# Design review: a minibinder for a DUF3990 domain-containing protein

The starting design was a 69-residue minibinder that laid two helices against a DUF3990 domain-containing protein from the Bacillus cereus group. All structures and binding effects described here came from prediction rather than laboratory testing.

Target sequence: MQFDPQRFFYHGTVDIFGNLISEKIIIVKRKNKGVDFGSGFYLTTNLTKAKIWAKDKAKYAVMPASEVLELLQMTPRDFLSMKKELKPVVLKYRIKDHEKWLNLNNKIFTKESLNWKQHILEWRKRDDIPSEWDWTYGPVADGGINQQDYHLVKAIFGMDQMAVHNELRANELLELVEVIPC

Starting binder: SREEEIREIRELLRDFFATVRAIIDPIESLRRSGSGSGREAQRYENRLEDHAAFLVLFLREVYERFREQ

A model of the two together, with the target as the first chain:
Amino acid sequence: MQFDPQRFFYHGTVDIFGNLISEKIIIVKRKNKGVDFGSGFYLTTNLTKAKIWAKDKAKYAVMPASEVLELLQMTPRDFLSMKKELKPVVLKYRIKDHEKWLNLNNKIFTKESLNWKQHILEWRKRDDIPSEWDWTYGPVADGGINQQDYHLVKAIFGMDQMAVHNELRANELLELVEVIPC
Amino acid sequence: SREEEIREIRELLRDFFATVRAIIDPIESLRRSGSGSGREAQRYENRLEDHAAFLVLFLREVYERFREQ
Repeated sequence: MQFDPQRFFYHGTVDIFGNLISEKIIIVKRKNKGVDFGSGFYLTTNLTKAKIWAKDKAKYAVMPASEVLELLQMTPRDFLSMKKELKPVVLKYRIKDHEKWLNLNNKIFTKESLNWKQHILEWRKRDDIPSEWDWTYGPVADGGINQQDYHLVKAIFGMDQMAVHNELRANELLELVEVIPC
Repeated sequence: SREEEIREIRELLRDFFATVRAIIDPIESLRRSGSGSGREAQRYENRLEDHAAFLVLFLREVYERFREQ
């Protein structure tokens, strides 16, 4: 799987978070273990997958952290009162300057490899934002929990992801071109 | 009125915990079904952790509101 900066990249979310993100991409420190490449803004070239992500967030009512509630200017009670009205949306992005994007510090995994499996298991258990590179791209992973189980980490066929770790560069170079209702 | 506010808060908590129950129910069976399902179980566990953190924020808001009345 090759990284193609000319592709559209999709982010699935719910409408109120989508409104916030449409104005400014915000990268918060990941609170929960299990994201493949560590904390970041996650996109995929697979629109169907992005829609599934959005629908899951709407169905399970993804709970905002306190800093997100502050940005939304909502109390916890306000959020709970509108929870049933959350609608899934997909934000469609393009990369504005392909050469500049490719010249950023990055990690690209082109296939299911030992290095990719080890990287996934390392970063799934971390809660920090990678500081040495601006974005990571590769297959979406399934399986594997512990380091000794690295051979159980498998790439999901036809599913990619890009994690953007640098908030300034995300806002500079990712252009929102469409908000797609699901 | 105070009675109406309490009823609204009670309803919000009921709906909140209905969602929490829907998150908890799959975790045990997914963990039991094998290594491929462990990843999916962790997604439900992460949702549960997010709900726990949010509940603290909500209960603090409720406490502050009633303390000042």

The binder's first helix ran along the target's Arg77, Leu80, Lys83 and Lys84. Its second stretched from the target loop around Asn32, past Tyr60 and Met63, to Pro76. Each variant was made from the current lead, initially this design.

## D15N

With D15N, the binder was predicted to bind far more loosely than the current lead. Its Asp15 had formed a salt bridge with the target's Lys84, and the variant could not be placed reliably. Asparagine is similar in size but neutral, suggesting that the charge mattered.

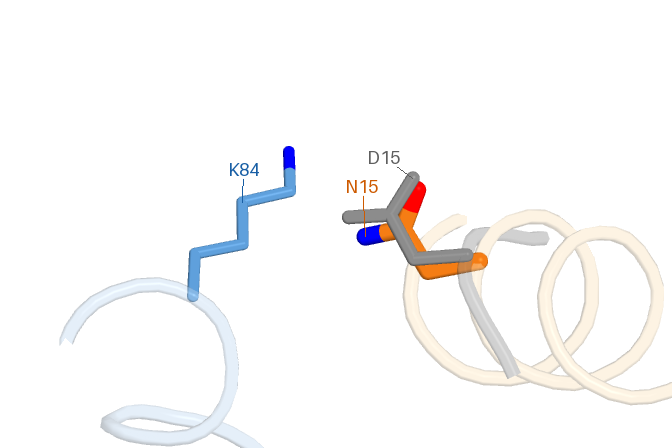
D15N overlaid on the lead's pose near Lys84, with the old side chain gray, the new one orange and target residues blue. The close-ups each come from a single predicted structure, whose polar contacts are dashed; the text goes by what most predictions agree on, which may be fewer bonds.

## E49G

E49G was predicted to be highly detrimental to binding. The binder's Glu49 had only grazed the target's Asn32, so contacts hardly explain why the modelled complex became uncertain. Glycine may have destabilized the second helix.

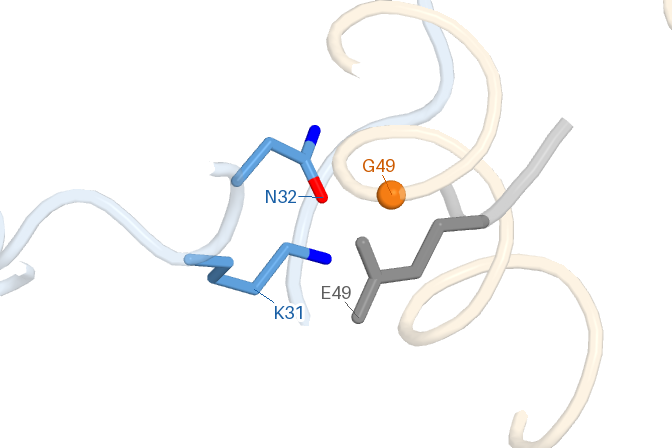
E49G overlaid on the lead's pose, beside target Lys31 and Asn32.

## F16W + R39V

F16W + R39V reduced predicted affinity. At binder position 16, tryptophan, like phenylalanine, touched the target only lightly. Valine at 39 gave up arginine's salt bridge to target Asp36 and contacts with Gly34 and Arg124, settling instead against Asp142, Gly143 and Ile145. Either mutation could have caused the decline.

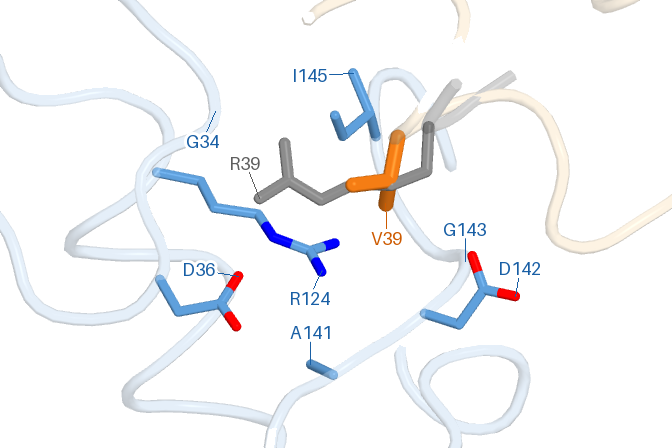
R39V with target Gly34, Asp36, Arg124, Asp142 and Ile145.

## E5D

The binder bearing E5D fell far behind the current lead in predicted binding. Its Glu5 had rested against the target's Arg77 in a salt bridge; with aspartate, no dependable pose emerged. The charge was unchanged, so the shorter reach may have been responsible.

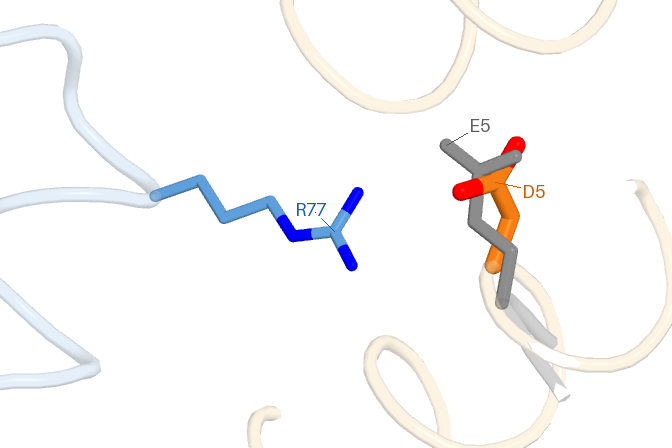
E5D overlaid on the lead's pose, beside target Arg77.

## F58L

F58L gave a much looser predicted binder than the current lead, with no settled placement. The binder's Phe58 had covered the target's Pro76, Arg77 and Leu80. Leucine is also hydrophobic, but probably could not replace the ring's broad face.

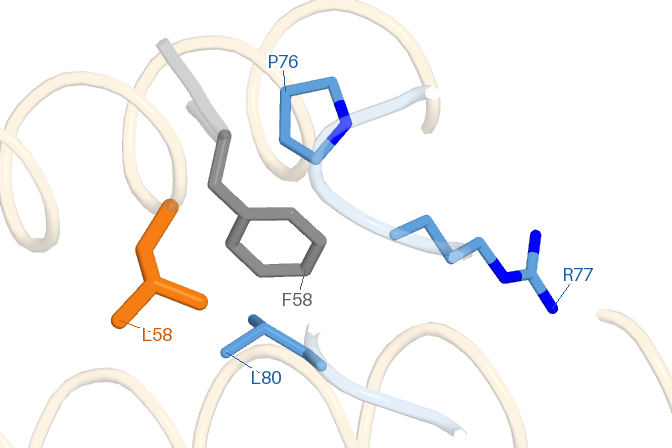
F58L overlaid on the lead's pose, with target Pro76, Arg77 and Leu80.

## I23P + R47M

Together, I23P + R47M were predicted to harm binding severely, leaving the pose unresolved. The binder's Ile23 had brushed the target's Tyr60, while its Arg47 lay against that ring and paired with target Asp56. Methionine cannot form that salt bridge and proline disrupts helices, but their effects were not separated.

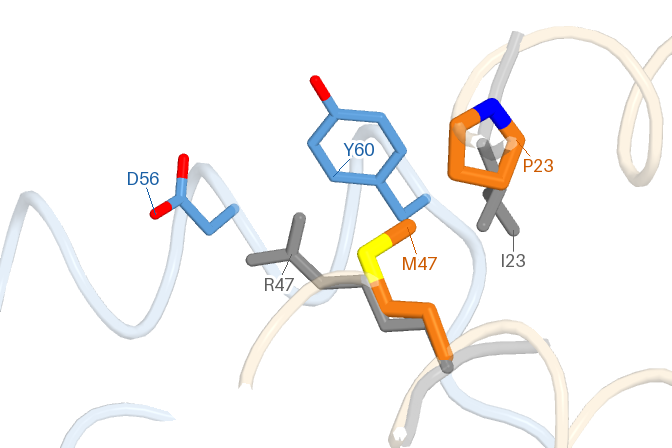
I23P + R47M overlaid on the lead's pose, near target Asp56 and Tyr60.

## F58S

F58S was strongly affinity-reducing in the prediction, and the binder's position became uncertain. Small, polar serine offered little to cover the target's Pro76, Arg77 and Leu80. Alongside leucine, it suggested that this surface needs a large, probably aromatic partner.

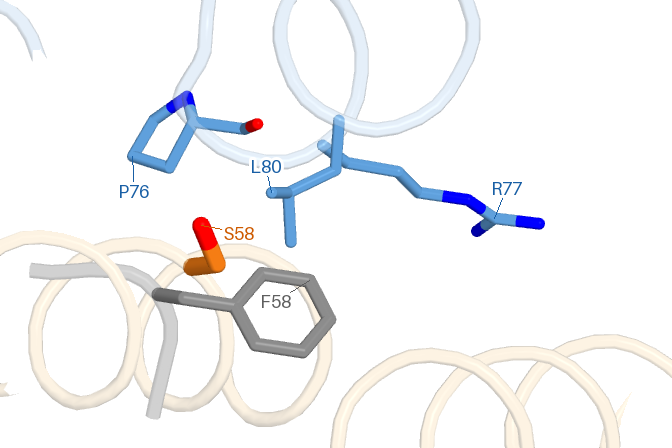
F58S overlaid on the lead's pose, with target Pro76, Arg77 and Leu80.

## F16I

The F16I variant badly underperformed the current lead in computed binding and lacked a trustworthy pose. The binder's Phe16 had only skimmed the target's Met63 and Leu80, which does not explain so large a loss. The ring may have helped hold the binder's helices together.

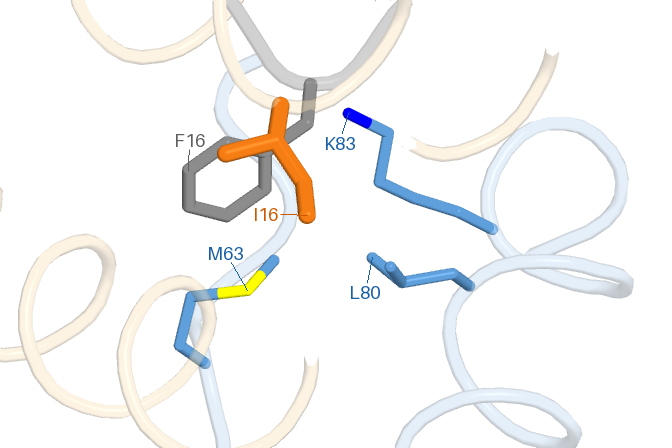
F16I overlaid on the lead's pose, near target Met63, Leu80 and Lys83.

## G38D

G38D produced a tighter predicted binder and became the current lead. The binder's Gly38 had scarcely reached the target's Ile145. Aspartate nestled against that loop, hydrogen bonding to the backbone of Gly144, Ile145 and Asn146, while its own backbone bonded to Asp142. A short carboxylate suits exposed backbone NH groups, which plausibly explains the gain. The binder's Arg39 also shifted from target Gly34 toward Val140 and Ala141.

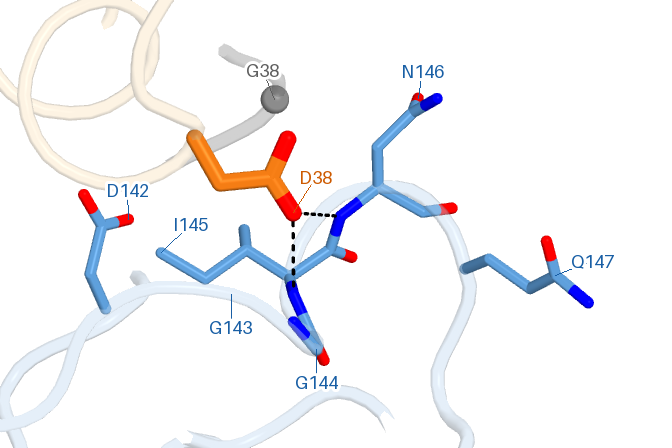
G38D with the target residues from Asp142 to Gln147.

## E8D + F54Y

Applied to the new lead, E8D + F54Y was predicted to weaken binding greatly, and no convincing complex formed. The binder's Glu8 had paired with the target's Arg77, and its Phe54 had filled a pocket of Met63, Pro64, Leu69, Pro76, Phe79 and Leu80. A shortened acid, a hydroxyl in nonpolar surroundings, or both could have been at fault.

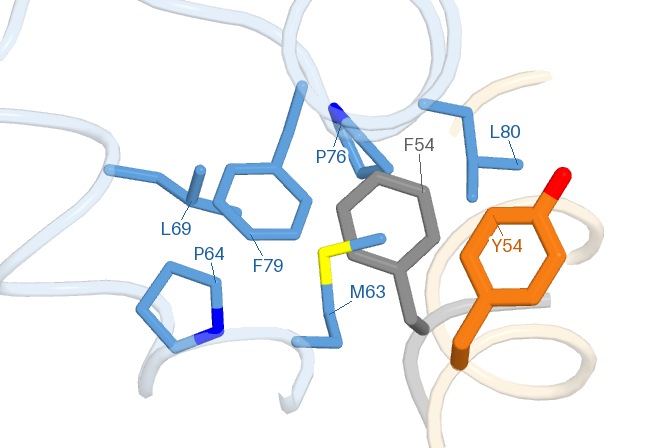
F54Y among target Met63, Pro64, Leu69, Pro76, Phe79 and Leu80.

## E61Q

E61Q sharply lowered predicted affinity and left the binding mode in doubt. The binder's Glu61 had hydrogen bonded to the target's Thr75 and the backbone of Arg77. Glutamine has the same length, so the charged acceptor was probably important beside this arginine.

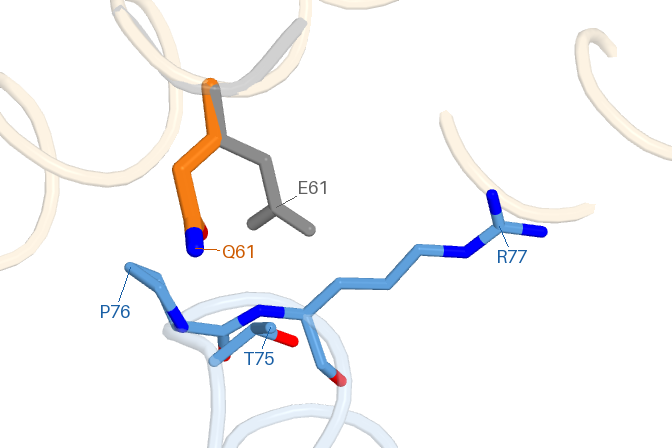
E61Q overlaid on the lead's pose, with target Thr75, Pro76 and Arg77.

## E49A + D50G

The binder carrying E49A + D50G was predicted to do far worse than the current lead and could not be positioned with confidence. Its Glu49 had been just within reach of the target's Lys31, while its Asp50 formed a salt bridge with Arg30. Losing that bridge or placing glycine in the helix may have hurt, though alanine's share is unknown.

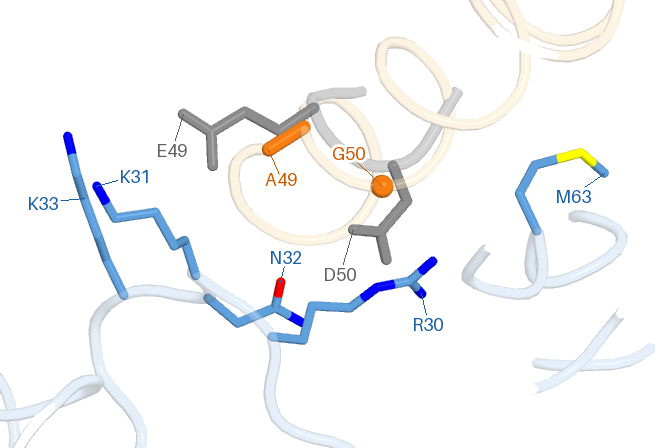
E49A + D50G overlaid on the lead's pose, near target Arg30, Lys31 and Asn32.

## P26R + R39H

P26R + R39H yielded a tighter predicted binder and took over as the current lead. The binder's Pro26 had made no lasting contact, whereas arginine lay against the target's Tyr60. Histidine at 39 lost the bridge to target Asp36 but avoided the like charge of Arg124, and rested on Asp142 and Ile145. The binder's Asp15 also gained a bridge to target Lys83. Neither mutation can be credited alone.

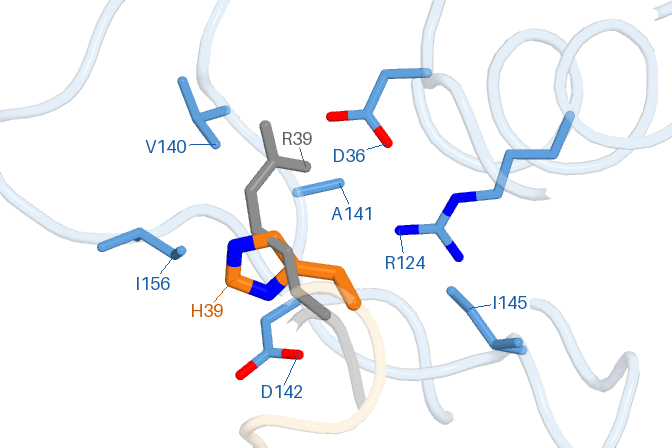
R39H with target Asp36, Arg124, Asp142 and Ile145.

## H39V + R47D

H39V + R47D was predicted to be roughly neutral for binding and was not kept. Valine at binder position 39 still contacted the target's Asp142 and Ile145. Aspartate at 47 lost arginine's hold on target Asp56, Tyr60 and Val62. That salt bridge thus seemed dispensable here, making proline the likelier culprit in I23P + R47M.

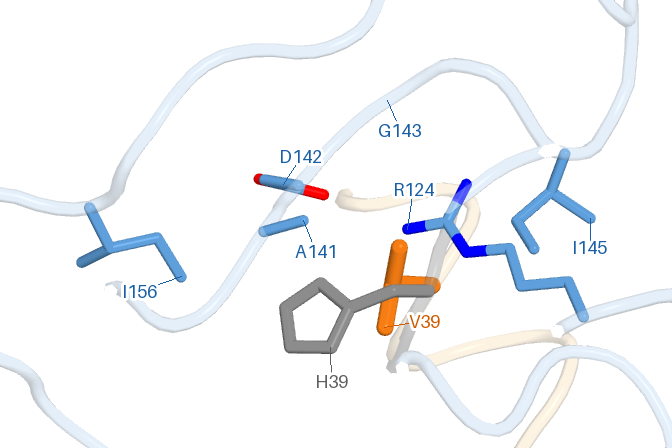
H39V with target Arg124, Asp142, Gly143 and Ile145.

## T19V + F54I

T19V + F54I greatly reduced computed affinity. Valine at binder position 19 still touched the target's Tyr60 but lost threonine's hydrogen bond to Lys83. Isoleucine at 54 kept target Met63, Pro64 and Leu80 but no longer reached Leu69, Pro76 or Phe79. Both losses may have contributed.

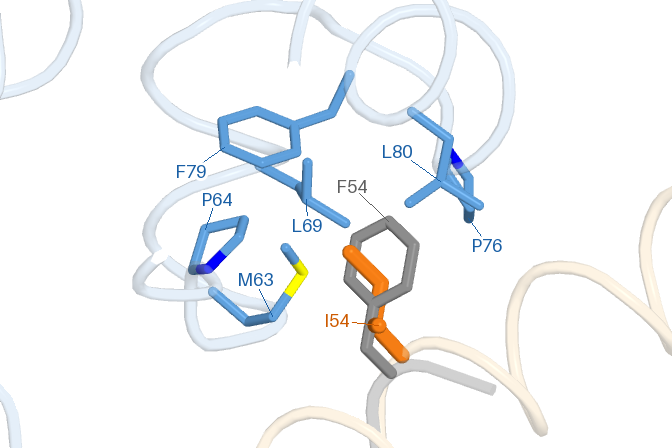
F54I among target Met63, Pro64, Leu69, Pro76, Phe79 and Leu80.

## The resulting design

The best design carried P26R + G38D + R39H. It was predicted to bind better than the start, with a confidently modelled interface.

Final binder: SREEEIREIRELLRDFFATVRAIIDRIESLRRSGSGSDHEAQRYENRLEDHAAFLVLFLREVYERFREQ

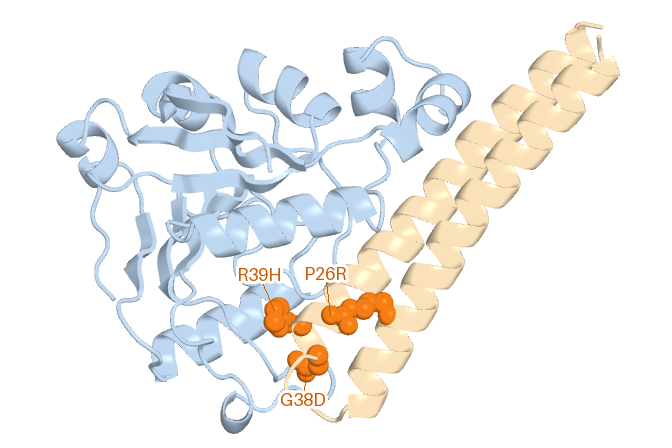
The final complex, with the target pale blue, the binder pale orange and the changed side chains as orange spheres.

## What the target asks of a binder

The predictions favored phenylalanines at binder positions 54 and 58, against the target's nonpolar surface around Pro76 and Leu80, and another at 16. They also favored acids facing its basic residues: binder Glu5, Glu8 and Glu61 around Arg77, Asp15 at Lys83 and Lys84, and Asp50 at Arg30. The evidence for positions 8, 50 and 54, like that for Thr19, came only from paired mutations.

The clearest predicted gain came from the binder's Asp38 gripping the target's backbone around Ile145. Arg26 with His39 added more, while positions 39 and 47 appeared tolerant in the final lead. The predictions argued against shortening or neutralizing the acids, shrinking the aromatic rings, and introducing glycine or proline within the helices.